This site poses a problem of mixed charge. Arginines sit among acidic residues on a surface of loops, short strands and helices, with only a little hydrophobic area, so a side chain that complements one residue may repel its neighbour. The target is NADH-quinone oxidoreductase subunit C from a Marinimicrobia bacterium, possibly just one domain of it, and the binder is an antibody Fv. However plausible they look, all structures and binding effects here are computed, not measured.

Target: MTSKEIKKTLDRQFPGSVIENVDFAERQVELKPDQWLEIATFLKNDPGLSFDQLECVTGIDTGEDGPLQSRYNLHSMEHRHKIEVVISLDRSNPKVASIEQVWRVGDWFERETYDMFGIIYEGHRDLRRILCPEDWEGWPLRKDYETQETYHGIVVSKIKEEEWE

Starting design: VH: EVQLQQSGGELAKPGASVKMSCKSSGYTFTVYQMHWAKQAAGAGLEWIGYIFPGIDRIAYNAAFKGKATLAADKSSSTAYMAAAALTSEDSAVYYCARDLQGNGLYWGQGTTLTVSS VL: DVLMTQAPLTLPVSLGDQASISCRSSQALVYRSGTIFLEWYLQKPGQSPALLIYKVSNRASGVPDRFSGSGSGTDFTLKISRVEAEDLGVYYCFQNGENTSTFGGGTKLEIK

Modelled complex:
């Protein structure tokens, strides 16, 4: 299927779920978050779609007061088609259904995205930090992130580098 | 707030069927598993199975396969458990319980089924 | 399916005693990321079960620190450091598996 055919199929099966976005590439589709798990299940199981491969989950901070995004790169081995699903989330409450039960590899990708951006994957059985310590404050890949001055009494600025000149 | 409201108690004759409900609110019904458990009078808890409504996945304890049937209605956020060919051994309290993302189960109040002998 | 065996079936104690309840699985509880989804529940008379411990050792909200869980592989333990009257009831371990789940047979904590 082409990306236009995939979008039309999703809009027909899940009316109102596809968001029109003039800035997106042809192989991108933006979806509302509220039916994501059902849509993901359909993308995997529908014989015409058969997206059996989740290649990555990517967090995006669109900057300023804009949304955070959870992006999913999907591939069908059978049909040799690809699509990137984009889901925009309210920055103050960035929550979307976990798809780790649809694609098992999503477990790790969602934990990494949570750890770096603070996106909450609802229904994930073990949503905890992987790269940062559990008690680390803030989300390092958000554009408004500020590094802690200390961590357990250790000055963090000495870890970065010494100032010269 | 999360709420699980189970249907009222049932009185049935041997050989009959029953369908009990578990209506949920205060969370996204489709993204969590709904578990069912049986507890006969004076007995321990037995896990019946779960349904995961968002992906239409159902799992059963082998002991209840063929006895219990799990279902869900996404539009009403309601899970169902049905049992057929009832005997006195099916008399029990039946619980629904929502999985808290691997952080344990949140339990309904239970539905008492009495099968007359 | 994974079988869960609890011991003892009945545990008589005096108030203020330490109590220890064992739960053994028929096979190692192998989960991704090393997390083990083993839970403990207390069912008081006439009530629904209530969560005490999840993921082996994490206390649920509102659970006193006198409750502690531990274990790995096939052997898990719930300890109560000082038993109070409100702790009386039946304790269940529960393995919350990816495919199927299993309750232990239960342990009744009662006054000696």
């Amino acid at each position: 299927m082409t990306s236009k055919e995939i979008k039309k199929t999703l809009d027909r099966q899940f009316p109102g779920s596809v968001i029109e976005n003039v800035d997106f590439a042809e192989r991108q589709v933006e979806l509302k978050p509220d039916q994501w798990l059902e849509i993901a299940t359909f993308l995997k199981n529908d014989p015409g779609l058969s997206f059996d491969q989740l290649e990555c989950v990517t967090g995006i901070d669109t900057g300023e007061d804009g949304p955070l995004q959870s992006r999913y790169n999907l591939h069908s081995m059978e049909h040799r088609h690809k699509i990137e699903v984009v889901i925009s989330l309210d920055r103050s409450n960035p929550k979307v259904a976990s798809i780790e039960q649809v694609w098992r590899v999503g477990d790790w990708f969602e934990r990494e995205t949570y750890d770096m951006f603070g996106i909450i994957y609802e229904g994930h059985r073990d949503l905890r930090r992987i790269l940062c310590p559990e008690d680390w404050e803030g989300w390092p890949l958000r554009k408004d992130y500020e590094t802690q001055e200390t961590y357990h009494g250790i000055v963090v600025s000495k870890i970065k580098e010494e100032e010269w000149e | 707030e999360v709420q699980l409201q189970q249907s009222g108690g049932e009185l049935a004759k041997p050989g009959a069927s029953v369908k009990m409900s578990c209506k949920s609110s205060g969370y996204t019904f489709t993204v969590y598993q709904m578990h069912w458990a049986k507890q006969a009078a004076g007995a321990g808890l037995e896990w019946i199975g779960y349904i995961f409504p968002g992906i239409d996945r159902i799992a059963y304890n082998a002991a209840f396969k063929g006895k219990a049937t799990l279902a869900a209605d996404k539009s009403s956020s309601t899970a169902y458990m049905a049992a057929a060919a009832l005997t006195s051994e099916d008399s029990a309290v039946y619980y629904c319980a929502r999985d808290l993302q691997g952080n344990g189960l949140y339990w309904g109040q239970g539905t008492t089924l009495t099968v007359s002998s | 399916d994974v079988l869960m065996t609890q011991a003892p079936l009945t545990l008589p104690v005096s108030l203020g005693d330490q109590a220890s309840i064992s739960c053994r699985s028929s096979q190692a509880l192998v989960y991704r990321s090393g997390t083990i989804f083993l839970e403990w529940y207390l069912q008081k008379p006439g009530q629904s079960p209530a969560l005490l411990i999840y993921k082996v050792s994490n206390r649920a909200s509102g659970v006193p620190d006198r409750f502690s869980g531990s274990g790995s592989g096939t052997d898990f333990t719930l300890k109560i450091s000082r038993v109070e009257a409100e702790d009386l009831g039946v304790y269940y371990c529960f393995q919350n598996g990816e495919n199927t789940s299993t309750f232990g047979g239960g342990t009744k904590l009662e006054i000696k």

H: and L: mark the binder's heavy and light chains, each numbered sequentially, and unprefixed residues belong to the target. At the start, the heavy chain covers Leu37, Thr41, Gln101 and Glu122, while the light chain meets Arg104, Arg125 and Asp126.

## Step 1: H:52, H:101 and L:96

H:F52Y + H:Q101D + L:N96D comes out far behind the starting design in the prediction. Originally, H:Phe52 rests against Leu37 and Gln101, H:Gln101 lies on Gly123, and L:Asn96 hydrogen-bonds to Arg125. The variant cannot be placed reliably. Partly burying two new carboxylates may be costly, but no single mutation can be blamed.

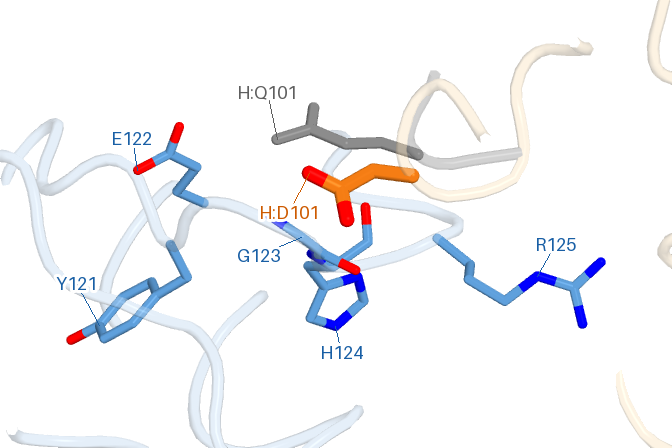
H:Q101D overlaid on the earlier pose near Tyr121 to Arg125, with the old side chain gray, the new one orange and the target blue. The close-ups each come from a single predicted structure, whose polar contacts are dashed; only those that persist from model to model count as bonds in the text.

## Step 2: H:102

H:G102E leaves predicted binding about the same and is not kept. The glycine in CDR-H3 grazes Arg125, whereas the glutamate only brushes Leu127 and forms no salt bridge. Elsewhere, L:Thr35 loses its hydrogen bond to Arg128.

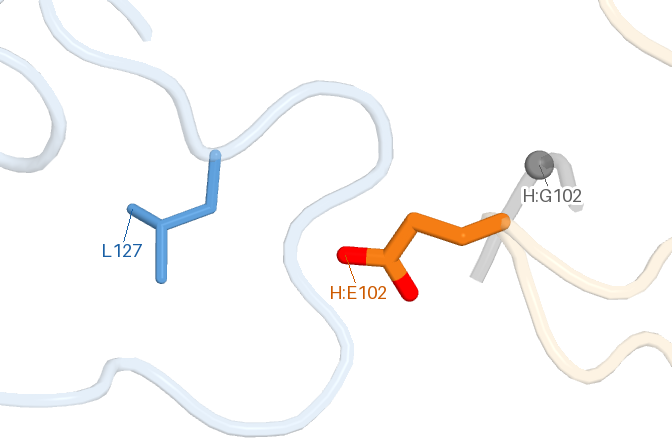
H:G102E beside Leu127, with the old binder overlaid on the new pose.

## Step 3: H:54, H:101 and L:35

For H:G54L + H:Q101F + L:T35Y, the predicted effect is strongly negative. H:Gly54 sits just off Leu37, Glu38 and Thr41, H:Gln101 meets Gly123, and L:Thr35 hydrogen-bonds to Asp126 and Arg128. With all three enlarged, no dependable pose emerges. Crowding is a plausible cause.

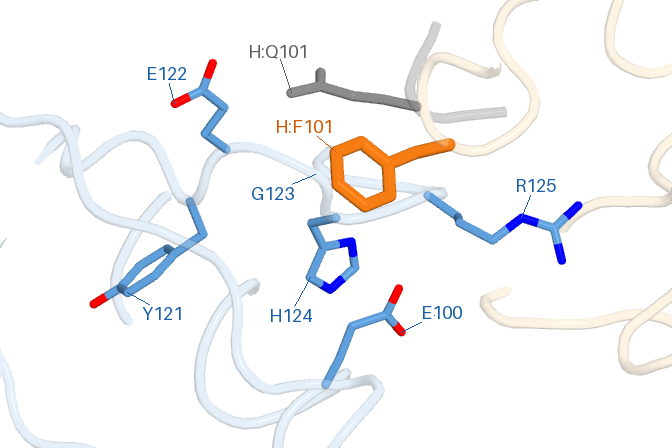
H:Q101F overlaid on the earlier pose near Glu100 and Tyr121 to Arg125.

## Step 4: L:99

L:N99R comes out level in the prediction, so the starting design remains the current lead. The asparagine in CDR-L3 only skims Arg104, and the arginine makes no lasting contact, suggesting a peripheral position.

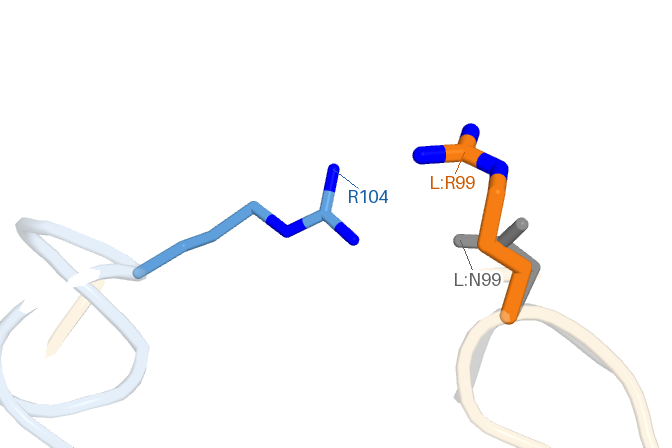
L:N99R near Arg104.

## Step 5: H:102

H:G102K is predicted to impair binding severely. The glycine lies next to Arg125, and lysine there leaves the complex without a reliable pose. Since glutamate is tolerated, repulsion from Arg125 is a likelier explanation than size alone.

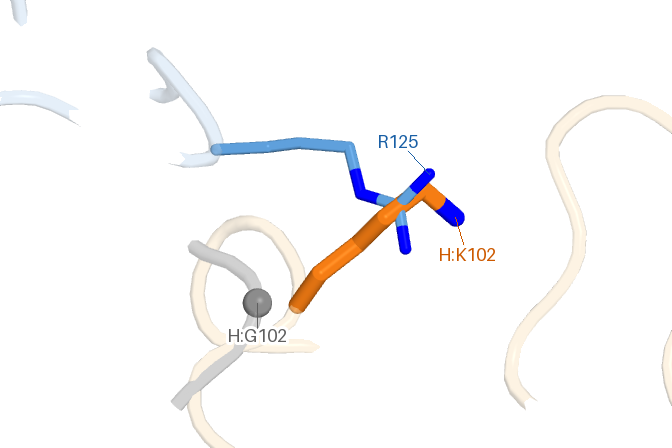
H:G102K overlaid on the earlier pose beside Arg125.

## Step 6: H:54, H:55 and L:37

H:G54I + H:I55V + L:F37Y comes out behind in the prediction. The antibody adopts a different pose. H:Ile54 now lies against Phe14, Glu38 and Thr41, H:55 trades Leu37 and Thr41 for Phe14 and Glu38, and L:37 leaves Arg125 for Arg12. Bulk in place of glycine may dislodge CDR-H2, though the mutations are not separated.

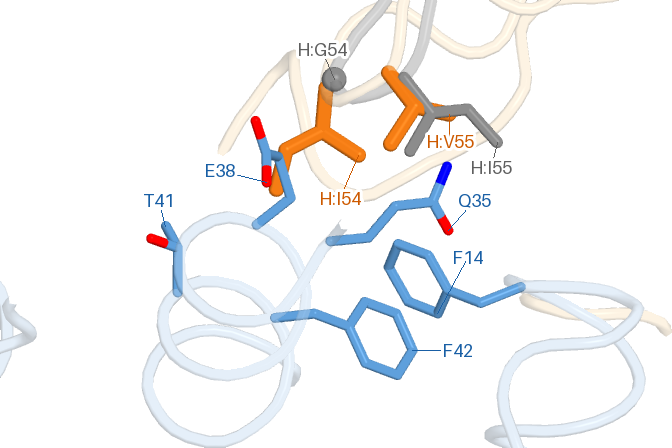
H:G54I + H:I55V among Phe14, Glu38 and Thr41, with the old binder overlaid on the new pose.

## Step 7: H:54

The predicted effect of H:G54R is strongly negative. Where glycine lightly touches the helix bearing Leu37, Glu38 and Thr41, arginine yields no trustworthy pose, despite the nearby acid. Together with steps 3 and 6, this suggests that H:54 has little room for a side chain.

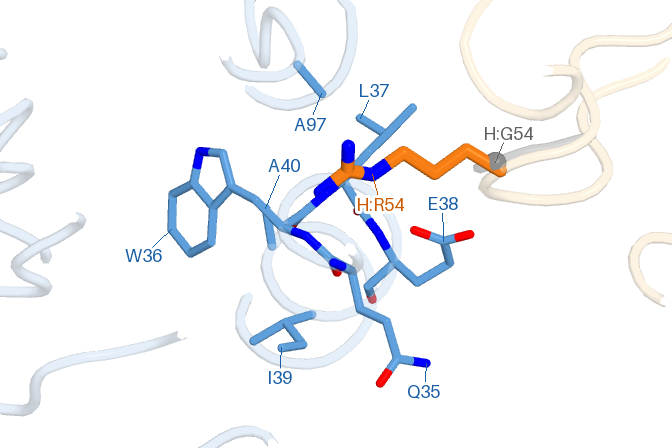
H:G54R overlaid on the earlier pose near Leu37, Glu38 and Ala97.

## Step 8: H:32, L:33 and L:37

H:Y32D + L:S33G + L:F37L falls far behind in the prediction. The pose shifts, and H:32 leaves Glu122 and Gly123 to hydrogen-bond with Gln53. L:33 loses its bond to Asp126 and L:37 its contact with Arg125, ending up only weakly engaged with Gln101 and Arg104, respectively. L:Asn96 also loses a bond to Arg125. Removing several supports at once probably loosens the hold on this loop.

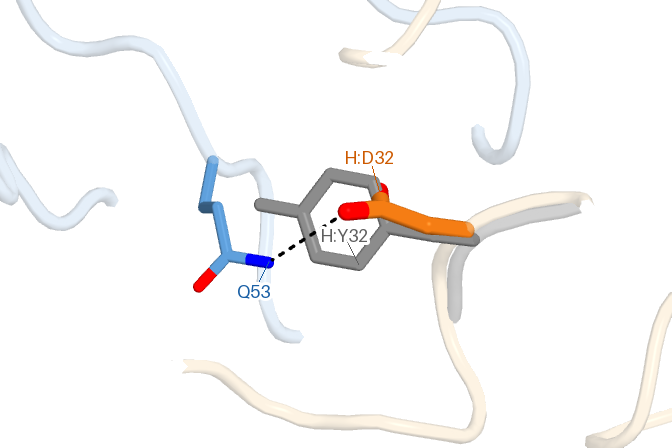
H:Y32D beside Gln53, with the old binder overlaid on the new pose.

## Step 9: H:32, L:33 and L:96

With H:Y32D + L:S33R + L:N96S, predicted binding is essentially unchanged, and the mutations are set aside. H:Asp32 retains only a glancing contact with Gly123, L:Arg33 swaps the Asp126 bond for contact with Trp108, and L:Ser96 keeps one hydrogen bond to Arg125. H:Asp99 gains a salt bridge to Arg125, while contacts with Ala97 and Leu37 disappear. Gains and losses appear to cancel.

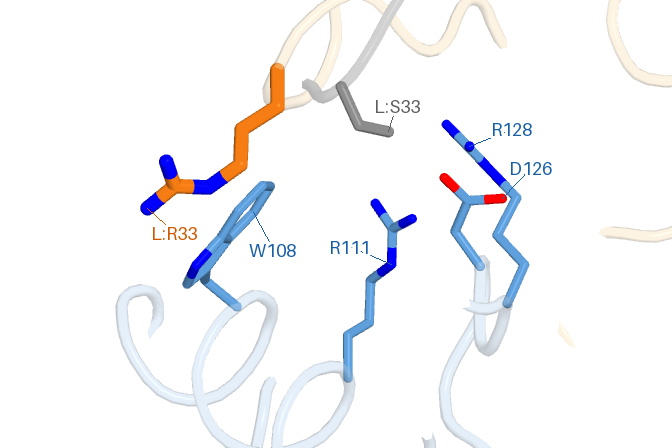
L:S33R near Trp108, Arg111, Asp126 and Arg128.

## Step 10: H:33

H:Q33R is predicted to improve binding and becomes the current lead. The glutamine in CDR-H1 scarcely reaches Gln101, but the longer arginine hydrogen-bonds to it. That bond apparently outweighs both the like charge of nearby Arg125 and the lost contact between H:Tyr32 and Gly123.

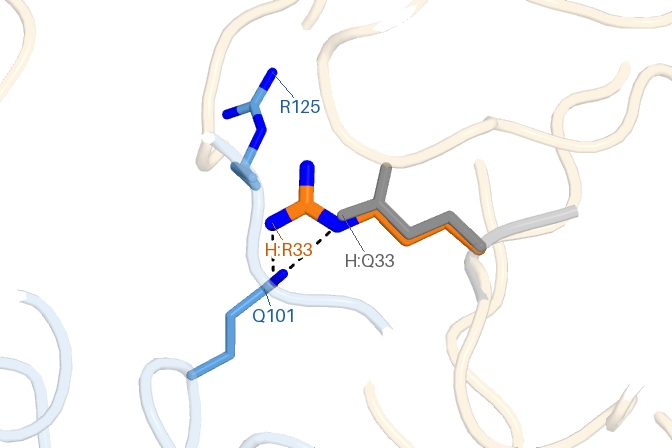
H:Q33R with Gln101 and Arg125.

## Step 11: H:55, H:103 and L:32

H:I55A + H:N103K + L:R32Y comes out ahead in the prediction, and all three mutations are carried forward. L:Arg32 bonds to the backbone of Arg104 but brings two positive charges together. Tyrosine lies against Arg104 and Asp107 without that repulsion.

H:Ala55 gives up most of the isoleucine's contact with Leu37 and Thr41, perhaps letting the loop approach, since the H:Gly54 backbone now bonds to Thr41. H:103 makes no stable contact before or after. H:Gln101 gains a bond to the Gly123 backbone but loses contact with Arg125, and L:Ser33 and L:Asn96 lose bonds to Asp126 and Arg125, respectively. This step alone cannot divide the credit.

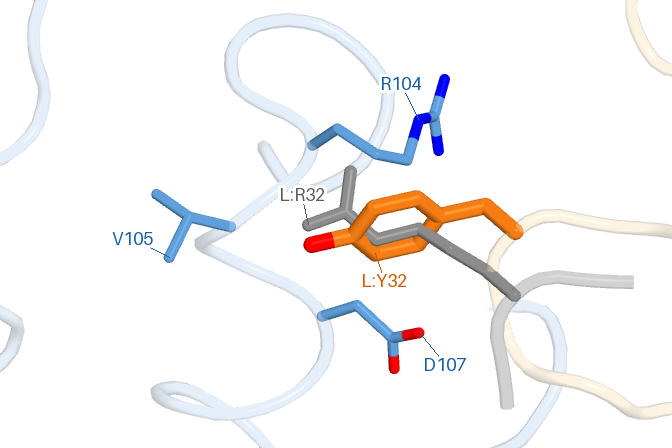
L:R32Y beside Arg104, Val105 and Asp107.

## Step 12: H:55

H:A55N is predicted to impair binding sharply relative to the new lead. Asparagine contacts Thr41 more fully than alanine, and L:Thr35 regains Arg128, but the bonds from H:Gly54 to Thr41 and from H:Arg57 to the Gln101 backbone vanish. A polar amide near Leu37 may unseat CDR-H2.

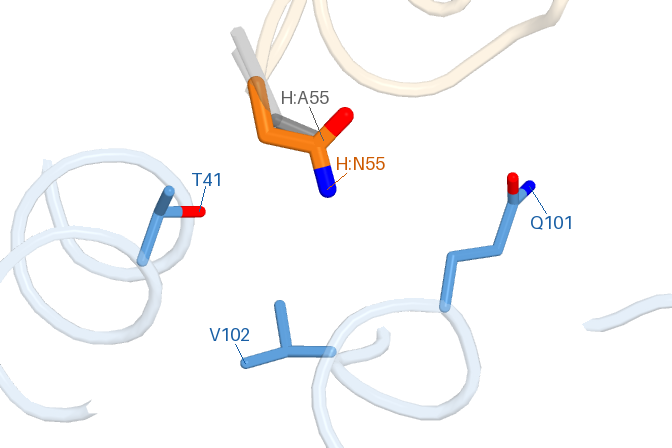
H:A55N near Thr41, Gln101 and Val102.

## Step 13: H:31

H:V31F lands far behind the current lead in the prediction. The ring adds Ala97 to the valine's contact with Glu122, but neighbouring H:Tyr32 loses both its hydrogen bond and its packing with Glu122. The extra bulk seems to displace a more valuable interaction.

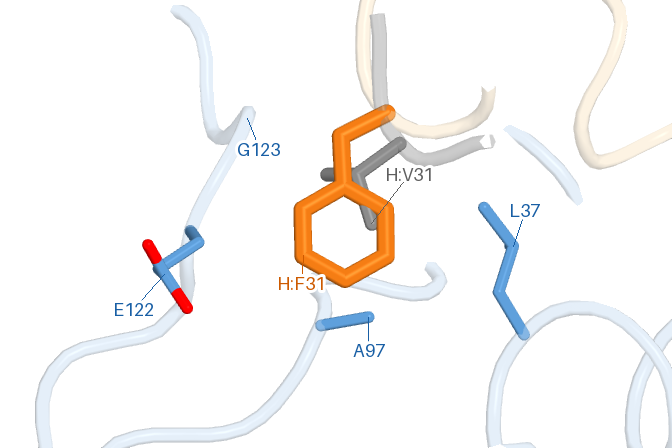
H:V31F among Leu37, Ala97, Glu122 and Gly123.

## Step 14: L:32

The reversion L:Y32R has a negative predicted effect. Arginine forms a salt bridge and a backbone hydrogen bond with Glu100, yet abandons the tyrosine's contacts with Arg104 and Asp107. This isolates one mutation from step 11 and suggests that a neutral ring beside Arg104 is worth more than the ion pair.

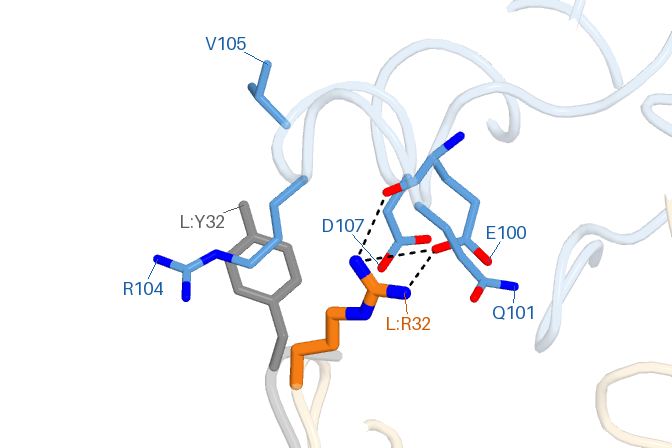
L:Y32R among Glu100, Arg104 and Asp107.

## Step 15: H:55, L:37 and L:96

H:A55N + L:F37Y + L:N96E is predicted to impair binding greatly. L:37 stays against Arg125, and L:Glu96 replaces a backbone hydrogen bond with a salt bridge to that arginine. However, H:Asn55 again presses on Thr41, H:Gly54 loses its bond there, and H:Tyr32 slips from Glu122 to Gly123. H:A55N alone is similarly damaging, so the light-chain mutations may not be at fault.

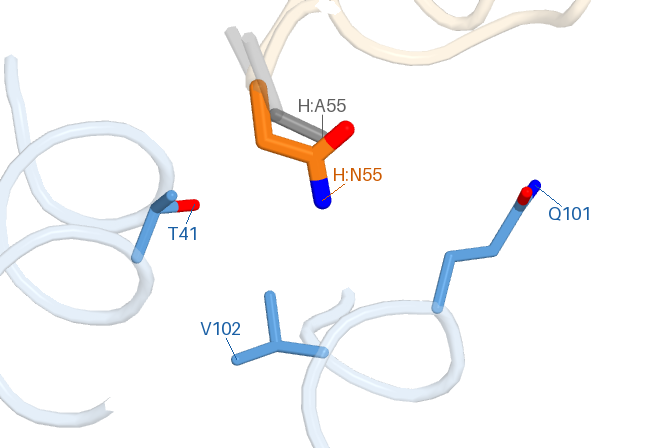
H:A55N near Thr41, Gln101 and Val102.

## Step 16: H:32, L:32 and L:35

H:Y32L + L:Y32H + L:T35I comes out behind in the prediction. L:His32 preserves the contacts with Arg104 and Asp107 and adds a bond to Glu100. But H:Leu32 loses Glu122, L:Ile35 touches Asp126 without hydrogen-bonding, and the H:Gly54 bond to Thr41 disappears. Removing two hydroxyls that serve target acids probably contributes.

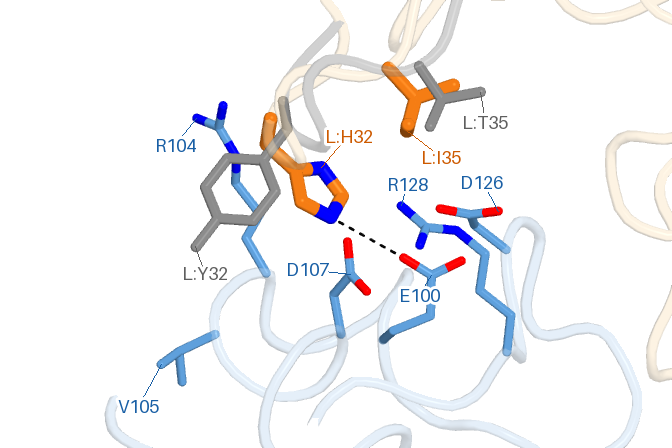
L:Y32H + L:T35I near Glu100, Arg104, Asp107, Asp126 and Arg128.

## What this target wants

The best design is the lead from step 11, carrying H:Q33R + H:I55A + H:N103K + L:R32Y. It comes out far ahead of the start in the prediction, with a confidently modelled interface.

Final design: VH: EVQLQQSGGELAKPGASVKMSCKSSGYTFTVYRMHWAKQAAGAGLEWIGYIFPGADRIAYNAAFKGKATLAADKSSSTAYMAAAALTSEDSAVYYCARDLQGKGLYWGQGTTLTVSS VL: DVLMTQAPLTLPVSLGDQASISCRSSQALVYYSGTIFLEWYLQKPGQSPALLIYKVSNRASGVPDRFSGSGSGTDFTLKISRVEAEDLGVYYCFQNGENTSTFGGGTKLEIK

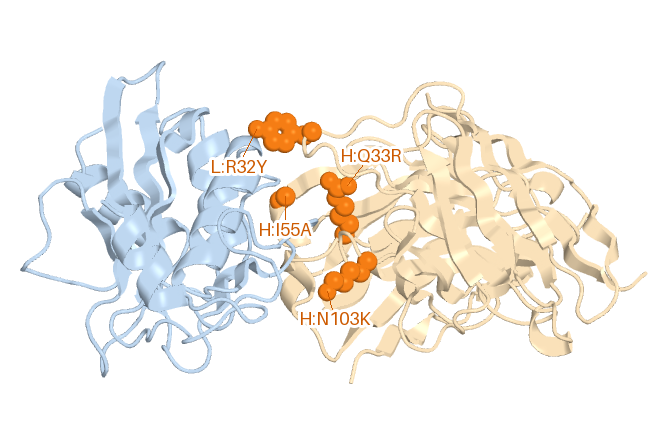
The final complex, with the target pale blue, the binder pale orange and side chains that differ from the start as orange spheres.

On the heavy chain, the predictions favor a compact H:Val31 that leaves H:Tyr32 free to bond with Glu122, and a long donor, H:Arg33, reaching Gln101. In CDR-H2 they favor glycine at H:54 against Thr41, with a nonpolar neighbour at H:55, alanine in the best design. H:Phe52 covers Leu37, while H:Arg57 and H:Gln101 bond to the target's backbone, though none of these three is tested alone.

On the light chain, they favor a neutral aromatic at L:32 against Arg104 and Asp107. The best design also retains L:Glu98 paired with Arg104, L:Thr35 and L:Lys55 holding Asp126, and L:Phe37 and L:Asn96 meeting Arg125.

The predictions argue against bulk at H:31 or H:54, asparagine at H:55 and lysine at H:102. Around this site, a new salt bridge or extra packing is a poor bargain in the models when it displaces the contacts that already seat the loops.